Client: What surface does this minibinder cover on the mechanosensitive ion channel family protein from Coxiella burnetii?

Target: MGIGFGLQNIVSDFIWGLILLTERPIKPGDRIIVGNTEGFVKKVRIRSTQITTMERSDVIIPNSDLTREQVVNYMFRDQLWRLRVDVGVSYESDVELVEKLLYTAAGEHPQVIQEGPNAPLVLFKGFGDSSLAFSLLCVIPNVNLKYIVQSDLYFAVERKFRENNITIPFPQRDIHIK

Starting binder: SRLEELKKRLKELKEFLPGSKKLYGEVKEAAKAAVAASGGSEAMKKYTKTLLSLMRVMIRYLERVIAQTEAEIKELEQ

A model of the two together, with the target as the first chain:
């Protein structure tokens, strides 16, 4: 009982530390407000981020508190656009298979850039109420294709998950008969 | 410069990798203890296995970002 307490928090802080480091939704020097604390980001550590307050004191904030709902958009090159495909899977899912299937879906799409610094990335974003949240990050050559490619990727991912018995609980939460 | 910013970024990314692997090992040991404390509960085994797998997914993610940053630096030096 007590020994298992907090393991998910440690993993969550680690996950968000990597997301902060790699996606850079905040970076050293940015002015941010977290809860009641305002200040400038000094350093992102593996599980926490150091903020220098407006009064010039240091505050340590767990990484999971900083990034729960942040979205990072980057323009990599002229006419290149970054897409994000978000999916949730049940907690019982084989998450390494989920990772593999997301990469496969991206690899099969003709408009997705496959090589170099703009190759696809899969990351885990966090523990939801009833799902594990994943993102597939892709780059496409033309913004005019973004809705088409986004739709293609969602359908490809859904099909691959179904074929491999991975449960997506998305329809019952966000789509009601209105 | 863009190139100097990327090189600084690459150094920061690479410095995170050993700590990430060390933390994985620590969580693995804590997971063993949690399973033992539960009396070998199948639910606890499955839960801790998932947590460790998620950490591996993210360590691979960091490794790919490092490789992509290296590729971008190589492109700019050409």
């Amino acid at each position: 009982m007590g020994i298992g307490f907090g393991l998910q928090n440690i993993v969550s802080d680690f996950i968000w530390g990597l997301i902060l480091l790699t996606e850079r939704p905040i970076k050293p020097g940015d002015r941010i407000i977290v809860g009641n604390t305002e200040g400038f980001v000094k350093k992102v550590r593996i599980r926490s981020t150091q903020i220098t307050t407006m009064e010039r004191s240091d505050v340590i904030i767990p990484n999971s508190d900083l990034t729960r709902e942040q979205v990072v958009n980057y323009m990599f090159r002229d006419q290149l656009w970054r897409l994000r495909v978000d999916v949730g899977v049940s907690y019982e899912s084989d998450v390494e298979l989920v990772e593999k299937l997301l990469y496969t879906a991206a690899g099969e799409h003709p408009q997705v850039i496959q090589e170099g610094p703009n190759a696809p990335l899969v990351l885990f974003k966090g523990f939801g109420d009833s799902s594990l949240a994943f993102s597939l990050l892709c780059v496409i050559p033309n913004v005019n294709l973004k809705y088409i490619v986004q739709s293609d990727l969602y359908f490809a991912v859904e099909r691959k998950f179904r074929e491999n018995n991975i449960t997506i609980p998305f329809p019952q939460r966000d789509i009601h008969i209105k | 410069s863009r190139l100097e910013e990327l090189k600084k970024r690459l150094k920061e990314l690479k410095e995170f990798l050993p700590g990430s692997k060390k933390l994985y090992g620590e969580v693995k040991e804590a997971a063993k203890a949690a399973v033992a404390a539960s009396g070998g509960s199948e639910a606890m085994k499955k839960y801790t296995k998932t947590l460790l797998s998620l950490m591996r997914v993210m360590i691979r993610y960091l490794e790919r970002v490092i490789a992509q940053t290296e590729a971008e630096i190589k492109e700019l030096e050409q």

Consultant: It covers a hydrophobic stretch of target helix, including L7, V11, F14 and L18, and neighbouring strands bearing L121, F124 and F127. The target's acidic E96 and E99 lie alongside. The binder's second helix makes most of the contacts, with help from its first. All structures and binding changes here are computed predictions rather than observations.

Client: What does the first trial, L51Q, M55W and L62Y, do?

Consultant: It underperforms the starting design in silico. Binder Q51 still meets target L7 and F127 but loses Q8, and binder Y47 loses its hydrogen bond to that same glutamine. The larger aromatics at 55 and 62 find no new partners. The start remains the running best.

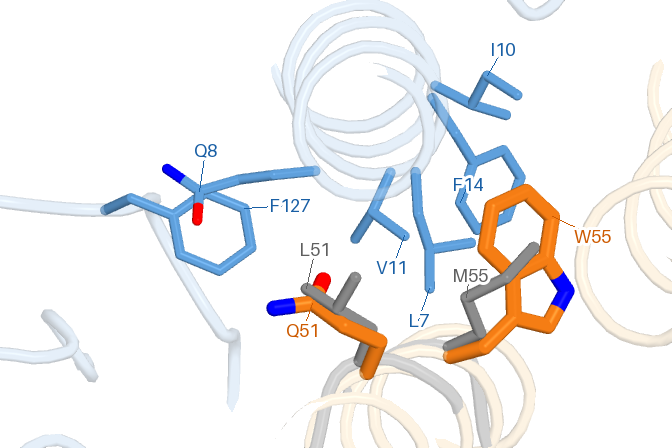
L51Q and M55W near target L7, V11, F14 and F127, with old side chains gray, new ones orange and target residues blue. Dashes in these pictures mark polar contacts in a single prediction; the text counts only contacts that most of the models share.

Client: How about V57N with Q68L?

Consultant: The pair is predicted to weaken binding. Binder N57 hydrogen-bonds to target E99, but leucine at 68 cannot reproduce glutamine's hydrogen bond to the target's A119 backbone, and it slips off L121. The salt bridge from binder R56 to target E96 also disappears.

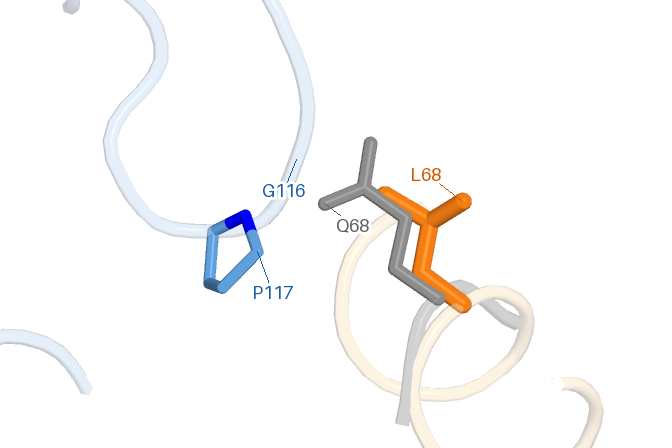
Q68L beside target G116 and P117, with the old binder laid onto the new pose.

Client: And A30M, L51F and E75M?

Consultant: That scores level with the running best, and none is kept. Binder M30 reaches target L7 and I10, F51 adds target V11, and M75 rests on target P117 as the glutamate does. The extra hydrophobic contact brings no net gain.

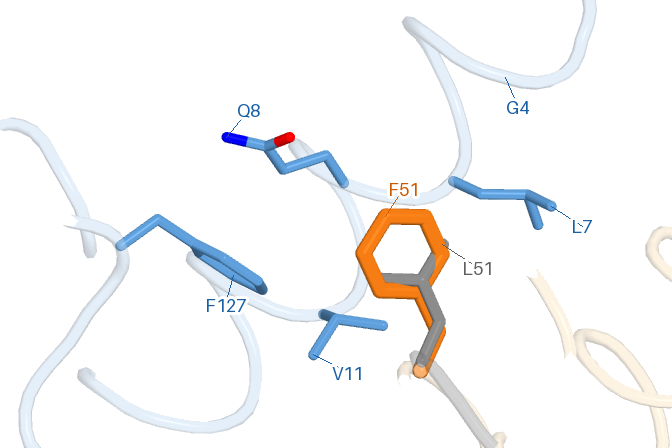
L51F among target L7, Q8, V11 and F127.

Client: What happens with V57Q and Q68F?

Consultant: The modelled interface deteriorates sharply. Neither new side chain holds a steady contact, so position 57 gives up target E99, and position 68 gives up P117, L121 and the A119 hydrogen bond. Binder S53 and R56 also let go of target E96.

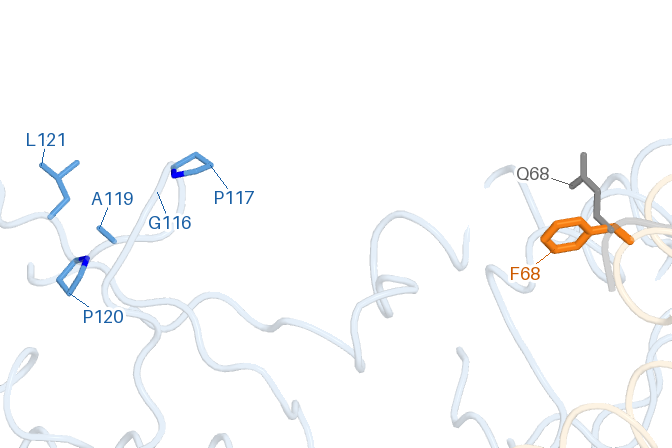
Q68F with target P117, A119 and L121.

Client: What about L51H, V57I and R60N?

Consultant: Predicted binding is essentially unchanged, so the start stays. Binder I57 extends to target V95 and F134, and H51 adds target V11. However, position 60 trades salt bridges with target E96 and E99 for a hydrogen bond to E99. Gains and losses may cancel.

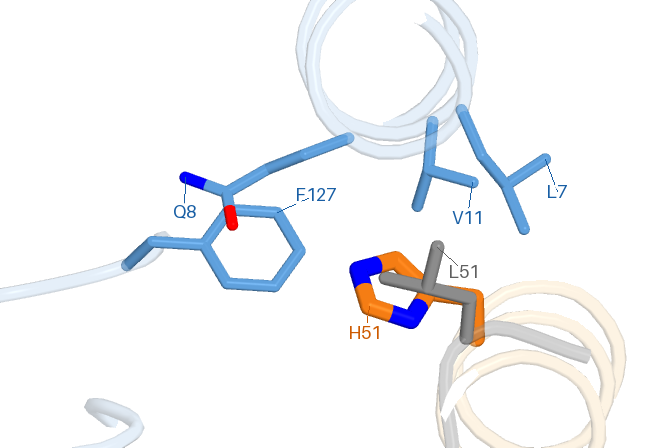
L51H beside target L7, Q8, V11 and F127.

Client: How do L51A, R64K and Q68L fare?

Consultant: They score far below the running best. Alanine at 51 no longer reaches target L7, Q8 or F127. Binder K64 touches target Y103 without arginine's hydrogen bond or its contact with L121, and L68 lacks the bond to target A119. Any of these losses could contribute.

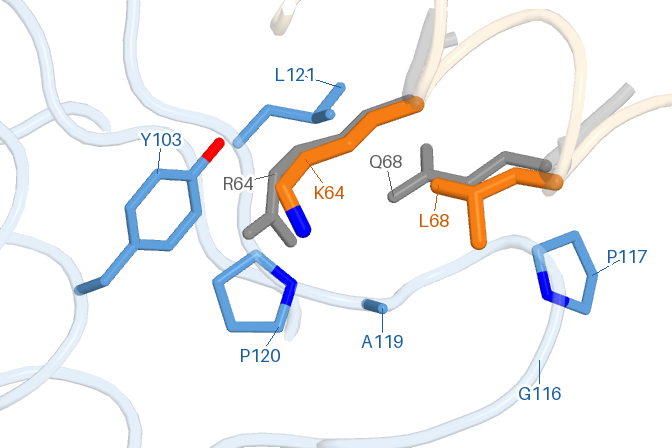
Q68L and R64K near target Y103, P117, A119 and L121.

Client: And the trial with A31I, M58V and A71N?

Consultant: It is expected to reduce affinity. Binder M58 spans target I15, L18, L123 and F124, linking helix and strand. The shorter valine picks up F14 but drops L18 and L123, which plausibly explains the cost. Positions 31 and 71 have little contact before or after.

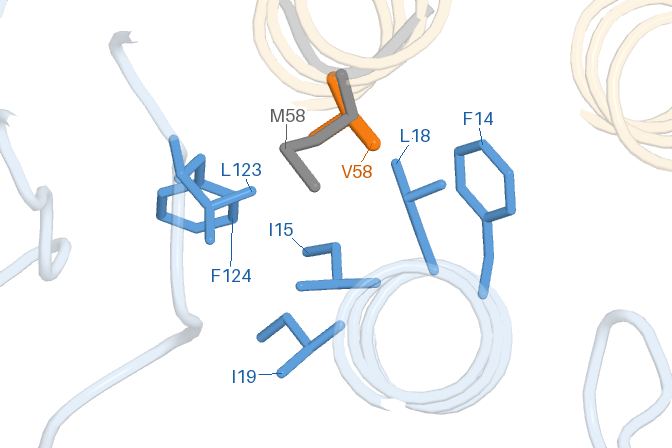
M58V among target F14, I15, L18, L123 and F124.

Client: What comes of A34K, M55V and V57I?

Consultant: This set outperforms the running best in silico, and all three mutations carry forward. Binder K34 lies along target I3, G4 and L7, whereas alanine meets only I3. V55 preserves the contacts with target V11 and F14. Isoleucine's extra carbon at 57 reaches target V95, while binder T50 also meets V95 and binder S53 hydrogen-bonds to target E96. No single mutation can take the credit.

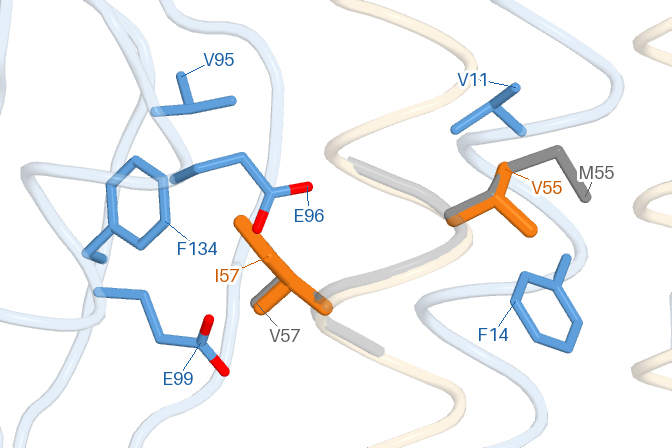
V57I and M55V near target V11, F14, V95 and E99.

Client: How about S20V with Q68F?

Consultant: Binding is predicted to weaken greatly. Binder V20 stays against target F14. F68 lies against target P117, A119 and L121, but its ring cannot donate a hydrogen bond to the A119 backbone. That bond may matter more than added bulk, though the valine could share the blame.

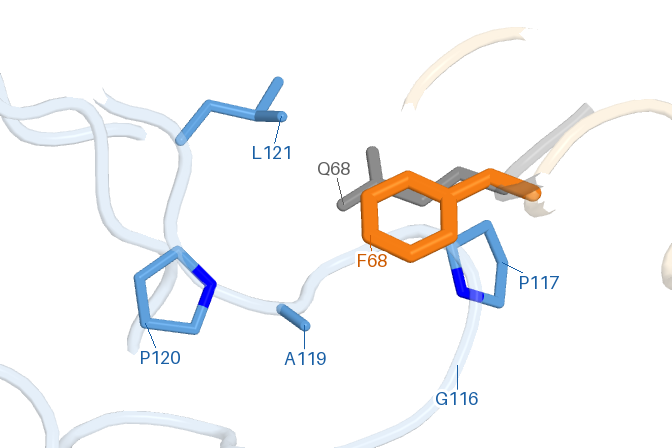
Q68F alongside target P117, A119, P120 and L121.

Client: What do E15D and L62I do?

Consultant: They underperform by a wide margin in silico. Position 15 has no stable target partner either way, and position 62 keeps target L18. The contacts don't explain this result.

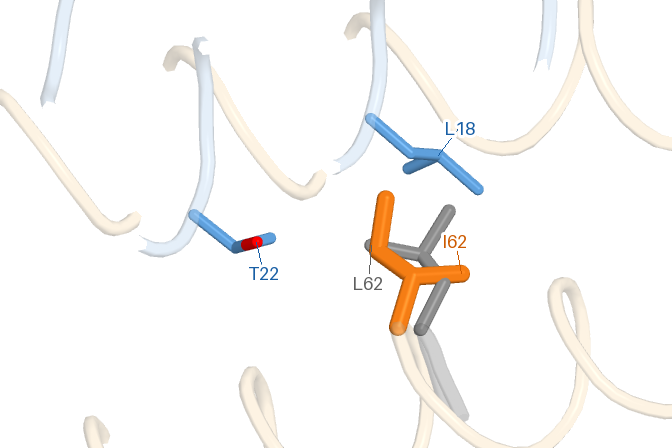
L62I near target L18 and T22.

Client: And L51M with I57T?

Consultant: The modelled interface deteriorates markedly. Binder M51 adds target Q8 and V11, but T57, while hydrogen-bonding to target E99, loses V95. Binder T50 also leaves V95, and Y47 loses its bond to target Q8. As with asparagine at 57, a polar bond may be a poor substitute for hydrophobic contact.

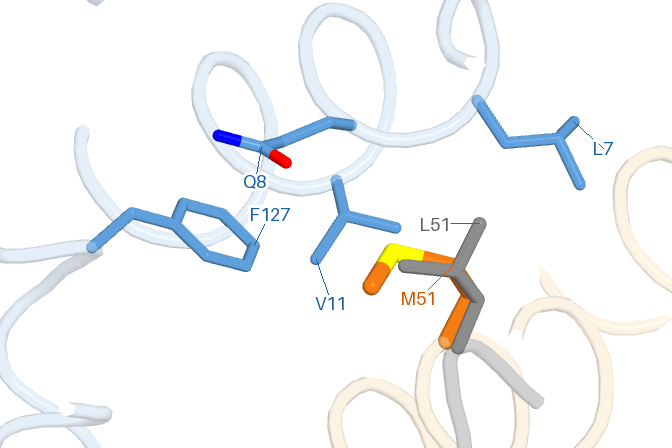
L51M among target L7, Q8, V11 and F127.

Client: What is the result of R9K and K34R?

Consultant: The pair scores below the running best. Both mutations preserve charge, yet binder K9 loses the hydrogen bond to the target's L21 backbone, keeping that to T22. R34 retains target L7 but leaves I3 and G4. Side-chain shape seems to count as well as charge.

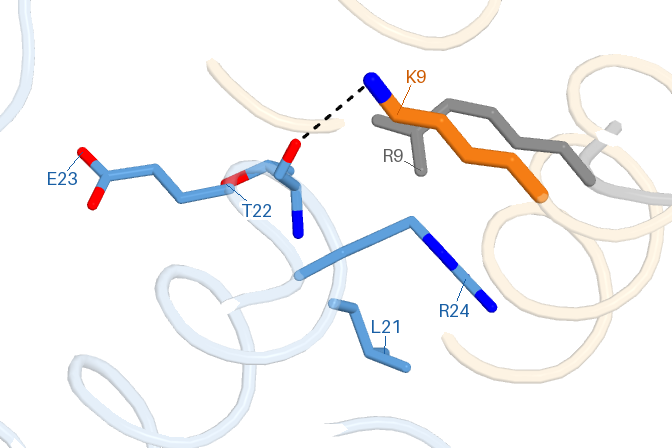
R9K beside target L21, T22 and R24.

Client: How do R9Y and L23F fare?

Consultant: They are expected to enhance affinity, and both join the running best. Binder Y9 still hydrogen-bonds to the target's T22 backbone and rests against R24, but no longer puts a positive charge beside that arginine. F23 covers target I10 and V11 as well as leucine's partner, F14. Reduced repulsion, broader hydrophobic cover or both could be responsible.

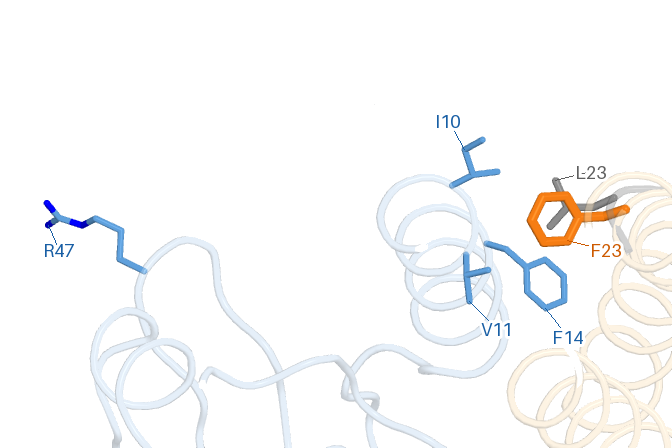
L23F near target I10, V11 and F14.

Client: What about L54K and Q68W?

Consultant: That trial scores far below the running best. Binder L54 sits among target V95, F124, F127 and F134. Lysine leaves that pocket and touches only target I15, probably because burying a charge there is costly. W68 also forfeits the glutamine's contacts, so the damage may come from either site.

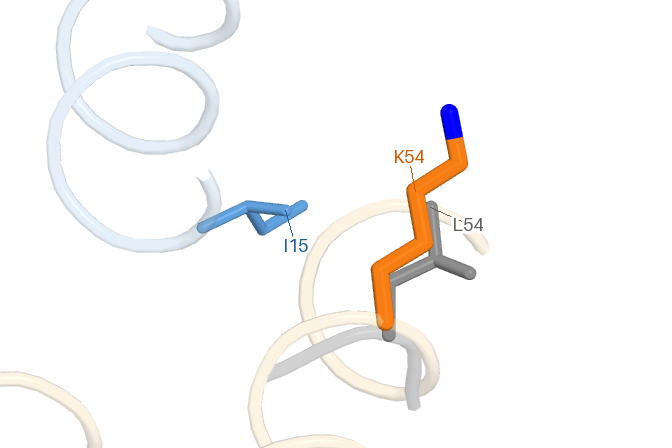
L54K and target I15, with the old binder laid onto the new pose.

Client: And F16K with T50K?

Consultant: These are predicted to strengthen binding, and both are kept. Binder K50 retains target V95, adds Y91 and hydrogen-bonds to the backbone of Y91 and S93. Lysine plausibly suits this loop because its long carbon chain can lie on nonpolar groups while its amine reaches backbone oxygens. Binder K16 keeps phenylalanine's contacts with target L18 and L21. Their separate contributions are unknown.

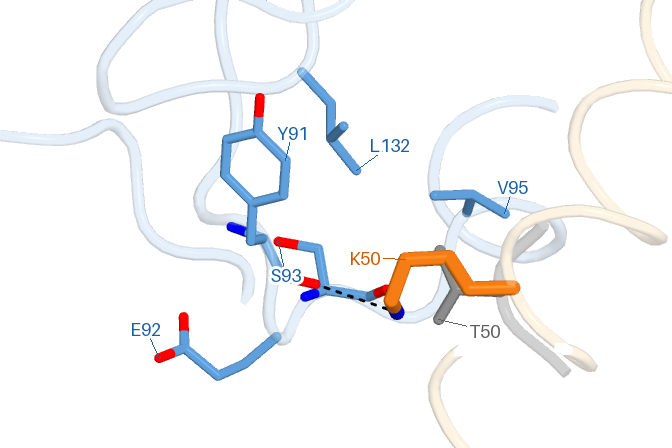
T50K beside target Y91, S93 and V95.

Client: What happens with K8M, R60D and R64Q?

Consultant: They are expected to reduce affinity substantially. Aspartate at 60 replaces salt bridges to target E96 and E99 with a negative charge near E99, the likeliest cause, and binder R56 loses its salt bridge too. Q64 preserves the hydrogen bond to target Y103, while position 8 stays off the interface.

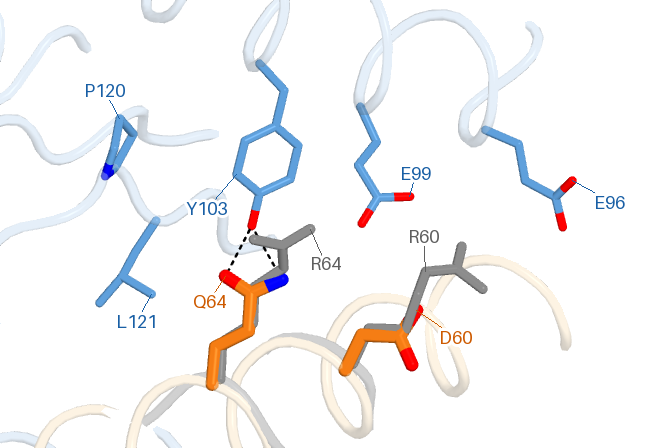
R64Q and R60D near target E96, E99, Y103 and L121.

Client: How about E12V, Y61Q and Q68E?

Consultant: The combination underperforms heavily in silico. Binder Q61 keeps the hydrogen bond to target T22 and adds one to the F124 backbone, but lacks the ring's close fit against T22 and L121. E68 loses target L121 and the A119 bond, consistent with a carboxylate having no hydrogen to donate. Position 12 only grazes target L21 either way.

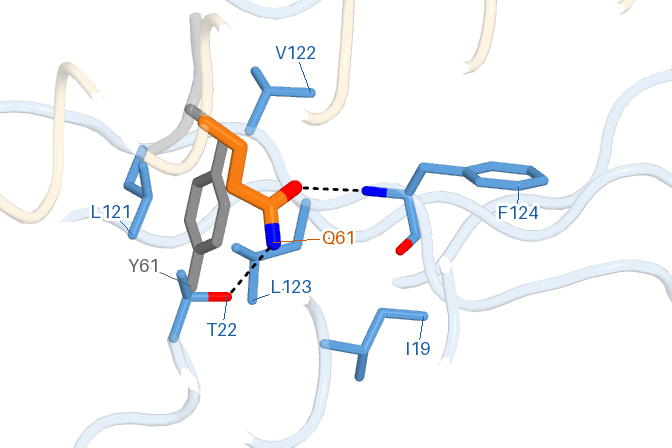
Y61Q among target T22, L121, L123 and F124.

Client: Which design is best overall?

Consultant: The one carrying R9Y, F16K, L23F, A34K, T50K, M55V and V57I. It scores far above the start, and its interface is predicted with confidence.

Final binder: SRLEELKKYLKELKEKLPGSKKFYGEVKEAAKAKVAASGGSEAMKKYTKKLLSLVRIMIRYLERVIAQTEAEIKELEQ

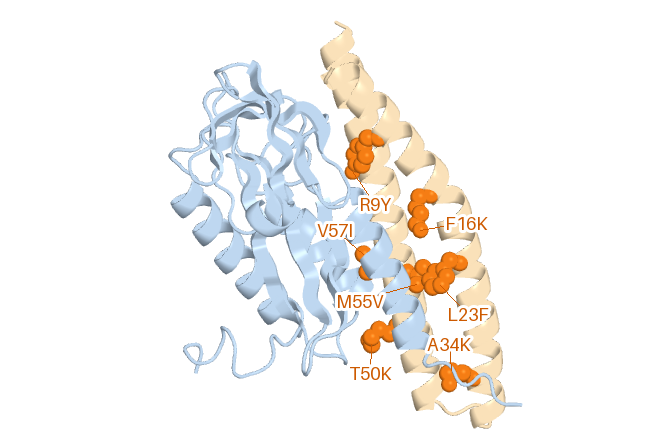
The final complex, with the target pale blue, the binder pale orange and side chains that differ from the start as orange spheres.

Client: So what does this target want from a binder?

Consultant: The predictions favor a hydrophobic centre: binder L54 in the pocket around target F124 and F127, a long M58 linking target helix and strand, isoleucine at 57 against target V95, and aromatic F23 and Y61. Position 51 keeps leucine, though phenylalanine and histidine appear in trials with no net change.

Around that centre, they favor binder R56 and R60 facing the target's acidic E96 and E99, and binder R64 bonding to target Y103. They also favor hydrogen-bond donors that reach the target's backbone: an uncharged Y9, a long K50 and Q68.

They argue against a charge at 54, an acid at 60, polar residues at 57 and shortened side chains at 51 or 58. Every trial replacing Q68 also scores below the running best. Because the mutations come in groups, each of these preferences remains an inference.